Biochemist: The target is a (2Fe-2S) ferredoxin domain-containing protein from Planctomycetota.

Target sequence: MTSDQDSAAPAAPLTTKVKPPAQILFCKGCCCGKTERGLPEVPVDRLKAIWKSEKLNKGVQLTISGCLGPCDLPNVAVVVTPQGTEWYGRLDGDAHYDAIIDWARACLAEGSALPMPKSLEPNRFERF

Starting minibinder: GNYTAEELAEILAKNPSEGEVQVLVAEAFNFGQLELAEREMMKNPRYRRIFKRFAKKHYGIDVQ

Here is the predicted structure of the unmutated complex.
Amino acid sequence: MTSDQDSAAPAAPLTTKVKPPAQILFCKGCCCGKTERGLPEVPVDRLKAIWKSEKLNKGVQLTISGCLGPCDLPNVAVVVTPQGTEWYGRLDGDAHYDAIIDWARACLAEGSALPMPKSLEPNRFERF
Amino acid sequence: GNYTAEELAEILAKNPSEGEVQVLVAEAFNFGQLELAEREMMKNPRYRRIFKRFAKKHYGIDVQ
Repeated sequence: MTSDQDSAAPAAPLTTKVKPPAQILFCKGCCCGKTERGLPEVPVDRLKAIWKSEKLNKGVQLTISGCLGPCDLPNVAVVVTPQGTEWYGRLDGDAHYDAIIDWARACLAEGSALPMPKSLEPNRFERF
Repeated sequence: GNYTAEELAEILAKNPSEGEVQVLVAEAFNFGQLELAEREMMKNPRYRRIFKRFAKKHYGIDVQ
């Protein structure tokens, strides 16, 4: 056996995908998005459509997840960046989701993970 | 990254939900700790399945 047969690449990293500067996860399940229980909608179709049409995944990766745990603060989103993880709860209505969408647009334009808008600071909470 | 192997193992020992495991994978991806997360999660078939499915869907990773 010669190194020509062993000259295959050294152990590759687990991912070849170019990582965007941020990822946002929206909780959908358990309580989040249960409008039949009088809880706020998670506008999943709208979020996916905007992310696709504006190619926002190059700036902020969109993930729609199942229940993320905190069922007493619906609706929940988690923002993950190399600087840390931030949890946002009580998301309700277009103003909150529009602010998140605008934040994602800004991250894409800047090519970096910008701070979440100040208007969402009251929704921030400590998980753990 | 945010976790040592010991810390991640302690978190996983508390039997986190699938959603919580997905957040841990997302953290590992964004902190540059995917190899660490893979090693710890592959020790348990449930976490292995969650890791493999989530990483393939969202990051394009095929793990063995």

Structural biologist: Every structure and outcome here is a computational prediction, and none comes from an assay.

Biochemist: How does G60D change affinity for the target?

Structural biologist: It probably raises it greatly, so this variant becomes the parent sequence. In this binder loop, glycine grazes target K17, while aspartate brushes target L14 and T15. Elsewhere, binder G1 gains backbone hydrogen bonds to target P82 and Q83. Aspartate may restrict a flexible loop, but its own faint contacts don't explain the gain.

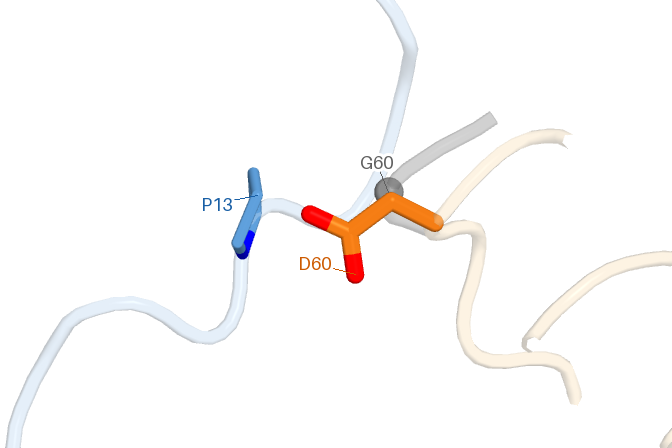
G60D near target P13, with the old side chain gray, the new one orange and target residues blue. Throughout, dashed lines are the polar contacts of just the one model drawn; only those that persist from model to model count as bonds in the text.

Biochemist: Would you expect N30Y to destabilise the complex?

Structural biologist: Yes, it is likely destabilised, and the parent sequence stays. On helix 2, asparagine hydrogen-bonds to target K19 and Q23. Tyrosine bonds instead to the backbone of target P20 and A22, and its ring reaches target P82. Binder G1 loses its new bonds and binder A26 leaves target L25, though the contacts give no clear cause.

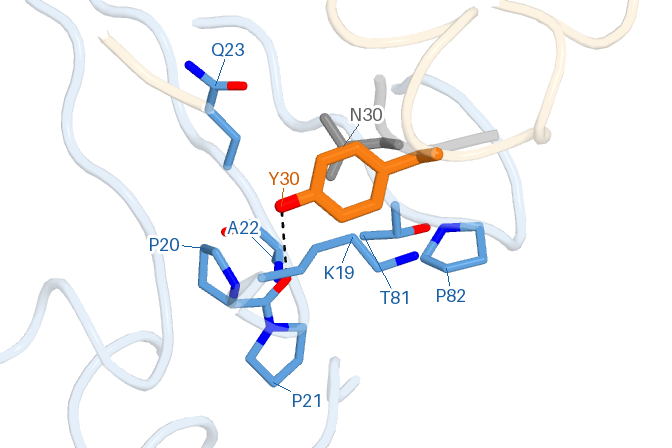
N30Y with target K19, P20, A22, Q23 and P82.

Biochemist: True or false: E27F would boost affinity.

Structural biologist: False; predicted affinity falls sharply. The helix 2 glutamate rests against target V80 and hydrogen-bonds to target T85. Phenylalanine cannot make that bond, which may be part of why the variant has no reliable binding pose.

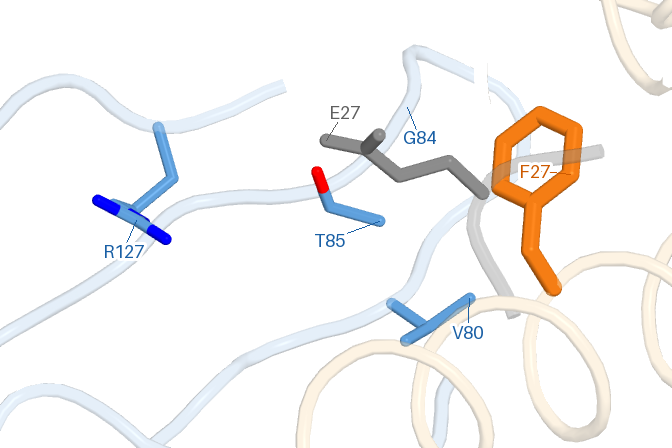
E27F with target V80, G84, T85 and R127.

Biochemist: What does Y59Q do to affinity?

Structural biologist: It probably lowers it greatly. The helix 4 tyrosine lies against target Q23 and Q61 and hydrogen-bonds to the former. With glutamine, the binder cannot be placed confidently. Glutamine can hydrogen-bond too, so I suspect the ring's reach and broad surface matter.

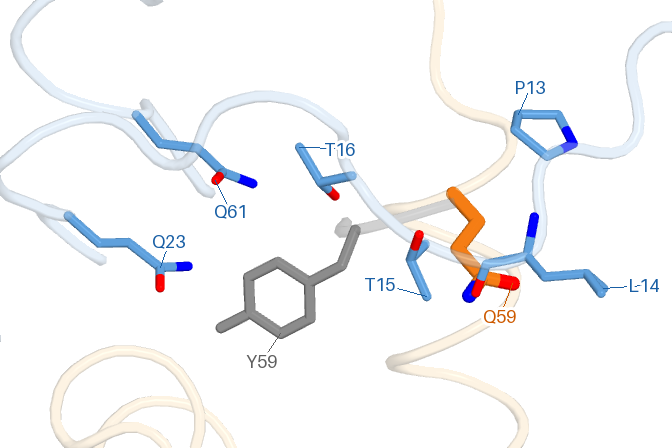
Y59Q, laid onto the earlier design's pose, with target L14, T15, T16, Q23 and Q61.

Biochemist: Would A26K destabilise the complex?

Structural biologist: Yes, likely by a lot. The helix 2 alanine sits against target L25. Lysine keeps that contact and adds hydrogen bonds to target Q23, Q61 and T63, but binder E27 leaves target V80 and binder G1 loses its bonds. Fitting a long, charged side chain here may cost more than the new bonds repay.

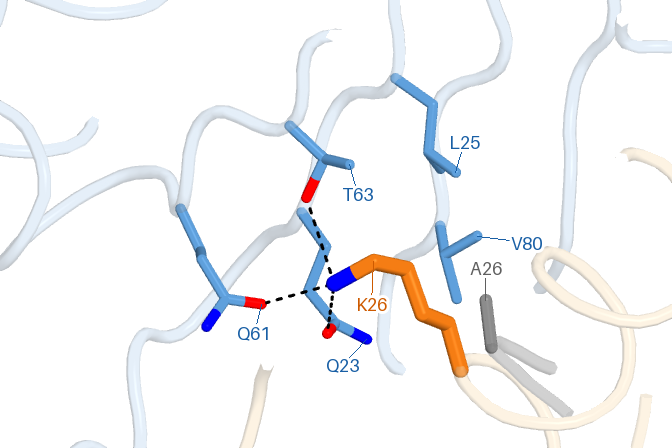
A26K with target Q23, L25, Q61, T63 and V80.

Biochemist: True or false: G19I would strengthen binding.

Structural biologist: False; binding is predicted to be far weaker. This helix 2 glycine just skims target C67 and L68, and isoleucine leaves no dependable pose. Perhaps the helix passes too close to that target loop for a branched side chain.

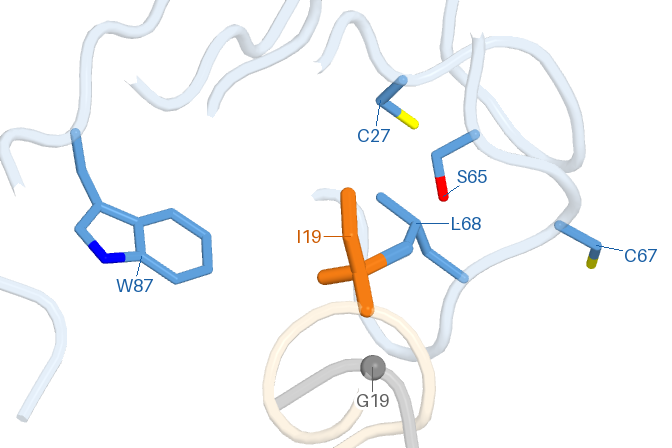
G19I with target S65, C67, L68 and W87.

Biochemist: How do V23W, F54L and I61F together change affinity?

Structural biologist: They probably lower it steeply, and no convincing pose emerges. In the parent sequence, V23 on helix 2 meets target W87, F54 on helix 4 covers target L25 and T63, and loop residue I61 touches target L14 and T15. All remain hydrophobic, so shape may be the problem, but I can't single out a swap.

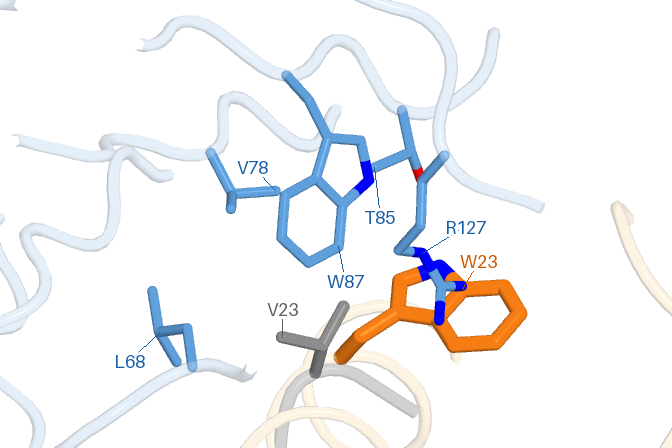
V23W, laid onto the earlier design's pose, with target L68, V78, W87 and R127.

Biochemist: Would you expect N15E, N30Y and E38R to destabilise the complex?

Structural biologist: No, it is likely much more stable, and this variant becomes the parent sequence. Binder loop position 15 has no lasting contact either way. Tyrosine again replaces asparagine's bonds with bonds to the backbone of target P20 and A22, now also covering target P21. On helix 3, where glutamate had no steady partner, arginine lies along target A11 and L14 and bonds to the backbone of target A12. Binder S17 and E20 also engage the target loop from C67 to G69, although binder G1 loses its bonds. N30Y alone was unfavorable, so the credit belongs to the combination.

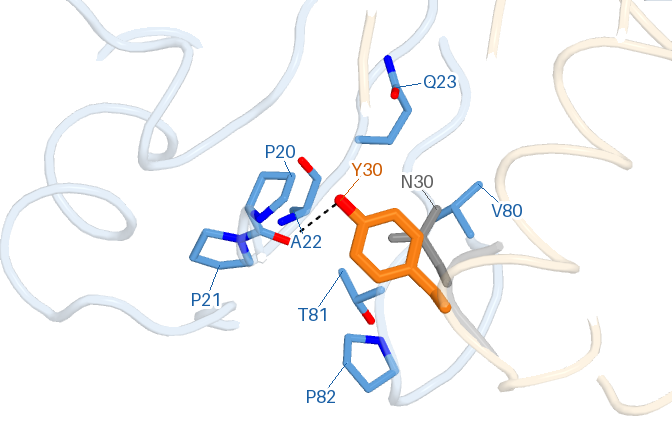
N30Y with target P20, P21, A22, Q23, V80 and P82.

Biochemist: True or false: E20D, D60K and Q64N would boost affinity.

Structural biologist: False; expected affinity drops sharply. On helix 2, the shorter aspartate keeps the salt bridge to target R127 but trades target L68 and G69 for F128. In the binder's tail, lysine loses aspartate's contact with target V18, while position 64 still only grazes target A11. Binder S17 and Q22 lose their hydrogen bonds too, so the salt bridge seems insufficient to hold this region.

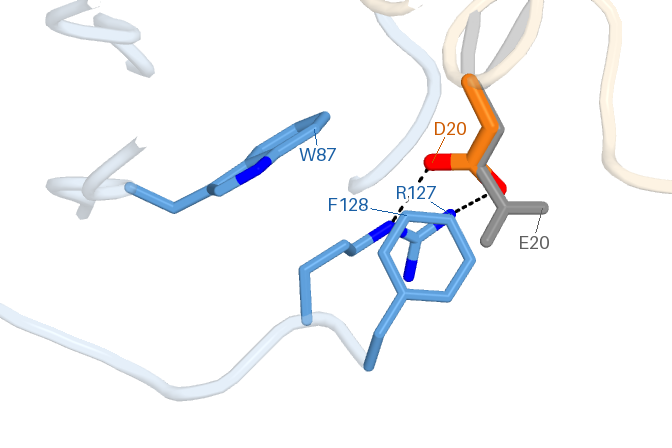
E20D, with the old binder laid onto the new pose, beside target W87, R127 and F128.

Biochemist: How does V23I affect affinity?

Structural biologist: It probably leaves it about the same, so we keep valine. On helix 2, valine touches target L25, and isoleucine also reaches target L68, V78 and W87. This hydrophobic patch seems to accept a little extra bulk without rewarding it.

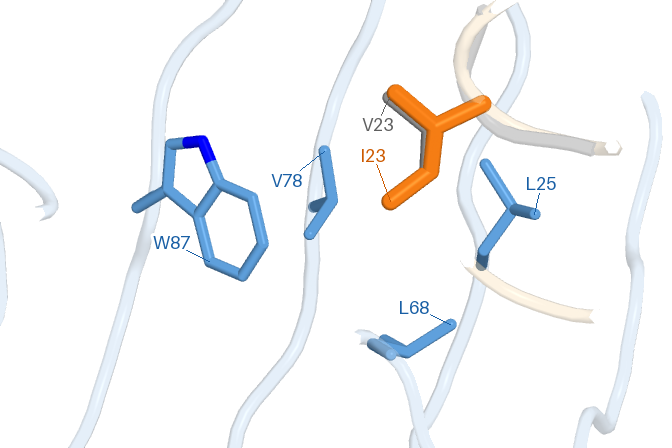
V23I with target L25, L68, V78 and W87.

Biochemist: Would F29M, F54I and D62E make the complex less stable?

Structural biologist: No, stability likely stays level, and the parent sequence stands. Binder F29 on helix 2 lies against target T16 and P20, whereas methionine makes only glancing contact. Isoleucine gives up binder F54's hold on target Q23, L25 and T63, and loop position 62 brushes target L14 either way. Binder Q22 moves onto target L25 and T63, which may compensate.

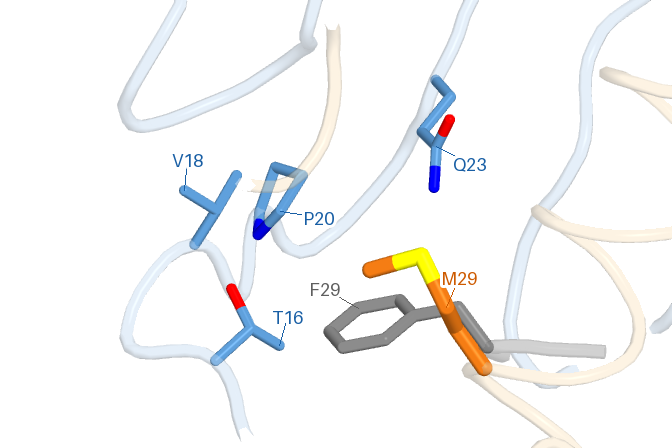
F29M with target T16, V18, P20 and Q23.

Biochemist: True or false: E20D, E35L and H58L would tighten binding.

Structural biologist: False; modelled binding is far weaker, and the pose shifts. Aspartate again keeps target R127 but loses L68 and G69. On helix 3, leucine touches target L14 much as glutamate does. On helix 4, leucine still meets target T63 but cannot reproduce histidine's hydrogen bonds to it and to target Q61. Either loss could contribute.

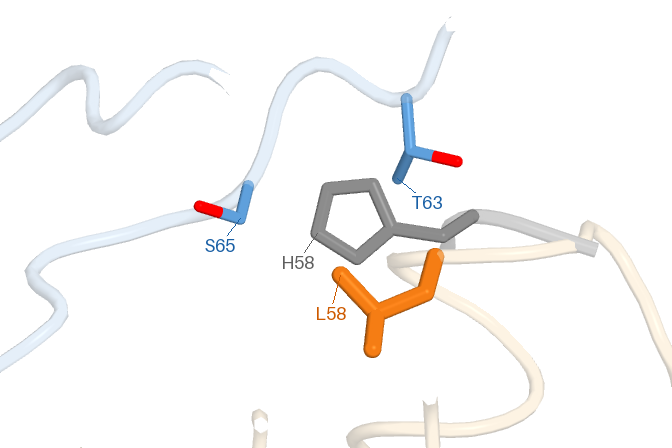
H58L, with the old binder laid onto the new pose, beside target T63 and S65.

Biochemist: What happens to affinity with E20D, Y30A and D60V?

Structural biologist: It probably falls a long way, again with a shifted pose. Aspartate retains only its salt bridge to target R127, and valine meets target L14 instead of V18. Alanine gives up tyrosine's backbone bonds and hardly reaches target Q23 and V80. Losing the ring is plausibly costly, but every E20D variant so far fares badly, so the blame is uncertain.

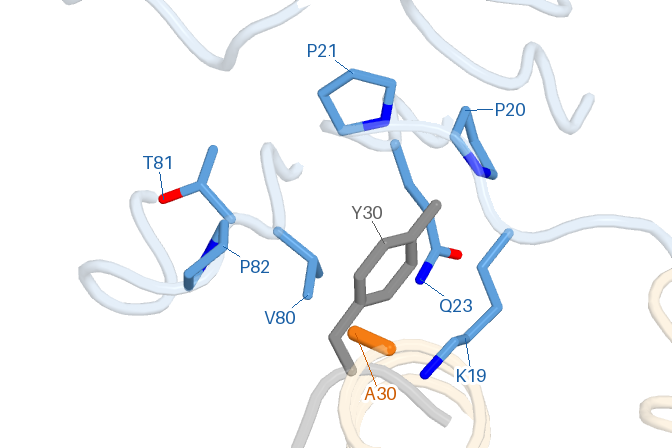
Y30A with target P20, P21, Q23, V80 and P82.

Biochemist: Would you expect Y30T, R38L and H58N to destabilise the complex?

Structural biologist: Yes, likely severely. Threonine keeps contact with target V80 through P82 but loses the bonds to target P20 and A22. Leucine retains only target L14 among arginine's partners, and asparagine holds target Q61 but not T63. Each side chain is shorter, so the combined loss of reach may be responsible.

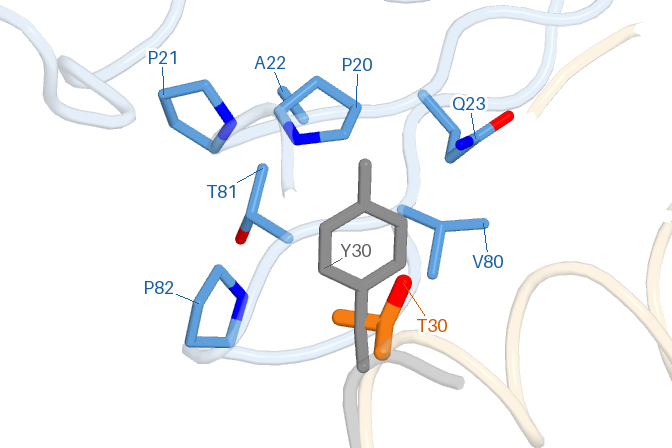
Y30T with target P20, A22, Q23, V80, T81 and P82.

Biochemist: True or false: E20P, E27K and E35H would raise affinity.

Structural biologist: False; predicted affinity goes down. Proline keeps target L68 but loses G69 and R127. Lysine leaves glutamate's partners, target V80 and T85, for F128, and histidine only skims target L14. Binder E15 picks up a salt bridge to target R127, which apparently does not offset the losses.

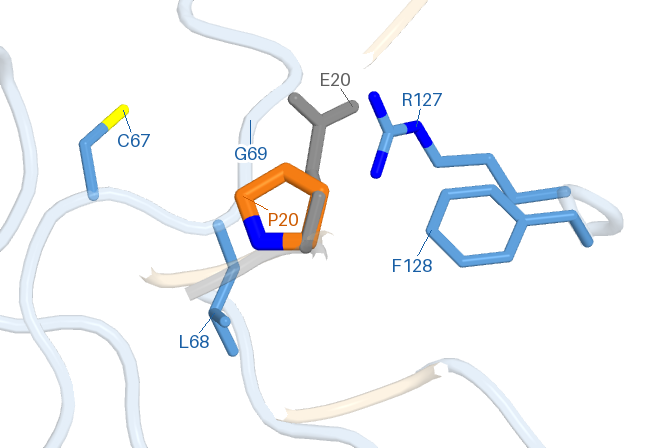
E20P with target L68, G69, R127 and F128.

Biochemist: How does R38W change affinity?

Structural biologist: It probably makes little difference, so arginine stays. Tryptophan keeps target L14 but loses target A11 and the bond to A12. That suggests neither the positive charge nor that bond is essential, provided another large side chain covers the target leucine.

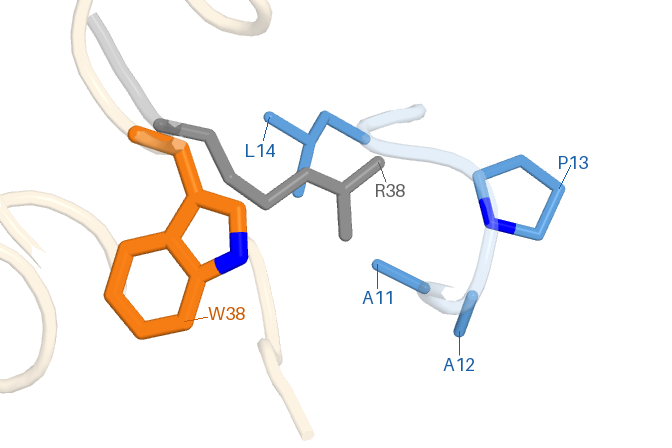
R38W with target A11, A12, P13 and L14.

Biochemist: Would E27Y destabilise the complex?

Structural biologist: Yes, it likely would. Tyrosine only brushes target V80 and T85, without glutamate's hydrogen bond, despite having a hydroxyl. Binder S17 and G19 gain contacts with target C67, but that seems insufficient. Together with E27F, this suggests the site disfavors rings.

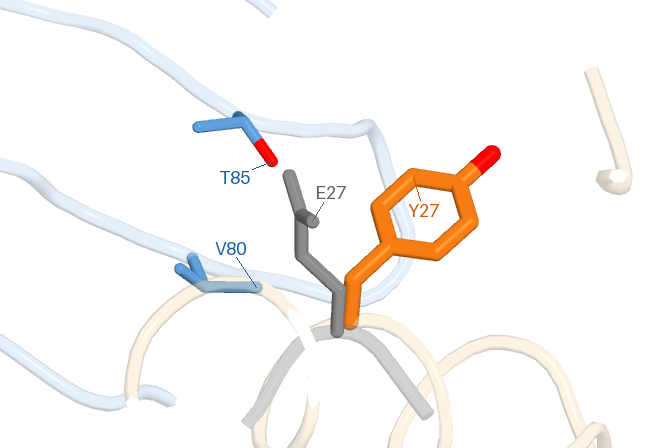
E27Y with target V80 and T85.

Biochemist: True or false: E20L, A26L and I61F would boost affinity.

Structural biologist: False; computed affinity is far lower, and the pose moves. Leucine at 20 exchanges target L68, G69 and R127 for W87 and F128. Leucine at 26 adds target L25 to alanine's contacts, but binder E27 leaves target V80, as it does with A26K. Phenylalanine keeps target T16 and loses L14. Crowding at 26 is one possibility among these swaps.

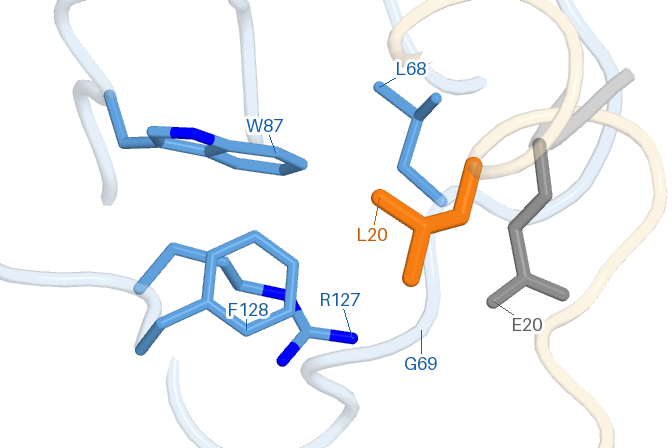
E20L with target L68, G69, W87, R127 and F128.

Biochemist: What does E20Q do to affinity?

Structural biologist: It probably leaves it roughly unchanged, so glutamate stays. Glutamine loses the salt bridge to target R127 but still lies against target L68 and G69. Since aspartate does the reverse in variants that fare badly, I infer that length and shape matter more here than charge.

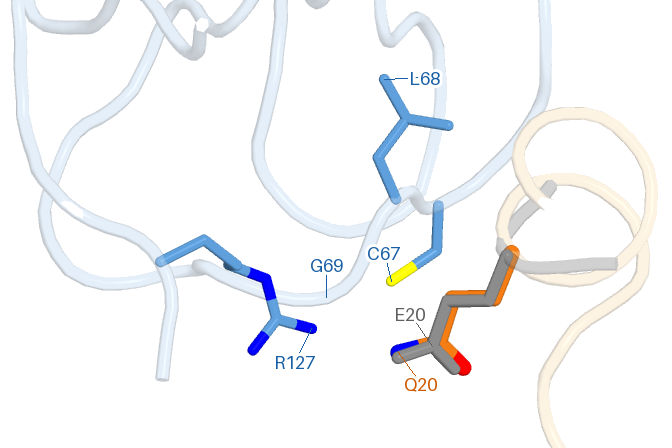
E20Q with target C67, L68, G69 and R127.

Biochemist: Which design comes out best overall?

Structural biologist: The one carrying G60D, N15E, N30Y and E38R. It has a confidently modelled interface and is predicted to bind far better than the starting design.

Final sequence: GNYTAEELAEILAKEPSEGEVQVLVAEAFYFGQLELARREMMKNPRYRRIFKRFAKKHYDIDVQ

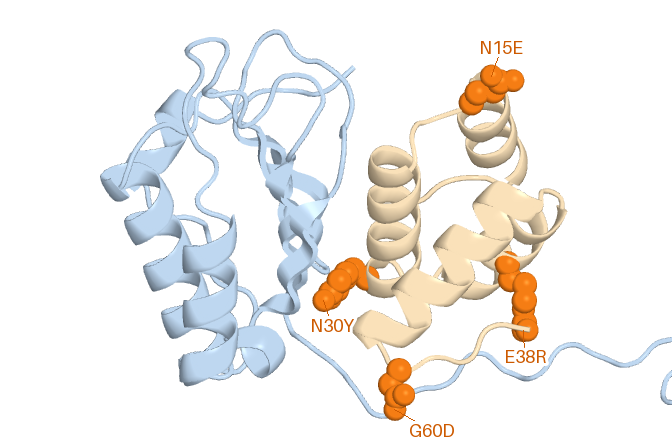
The whole final complex, with the target pale blue, the binder pale orange and side chains that differ from the start as orange spheres.

Biochemist: What does this target want from a binder?

Structural biologist: The predictions favor a close-fitting helix 2. That means glycine at 19, glutamate or glutamine at 20 to reach target L68 and G69, and valine or isoleucine at 23 against target L25. They favor alanine at 26 and glutamate at 27, which bonds to target T85. Tyrosine at 30 spans the target stretches from P20 to Q23 and V80 to P82, but is favored only alongside N15E and E38R.

On helix 3, arginine or tryptophan at 38 covers target L14. On helix 4, the predictions favor tyrosine at 59 and, less certainly, histidine at 58, facing target Q23, Q61 and T63. Aspartate is preferred to glycine at 60, while binder positions 29, 54 and 62 tolerate at least one joint change.

They argue against bulk at binder positions 19 and 26, rings at 27 and glutamine at 59. Shorter side chains at 20, 30 and 58 also look risky, though that evidence comes only from combined swaps. Extra contacts alone do not reliably improve predicted binding.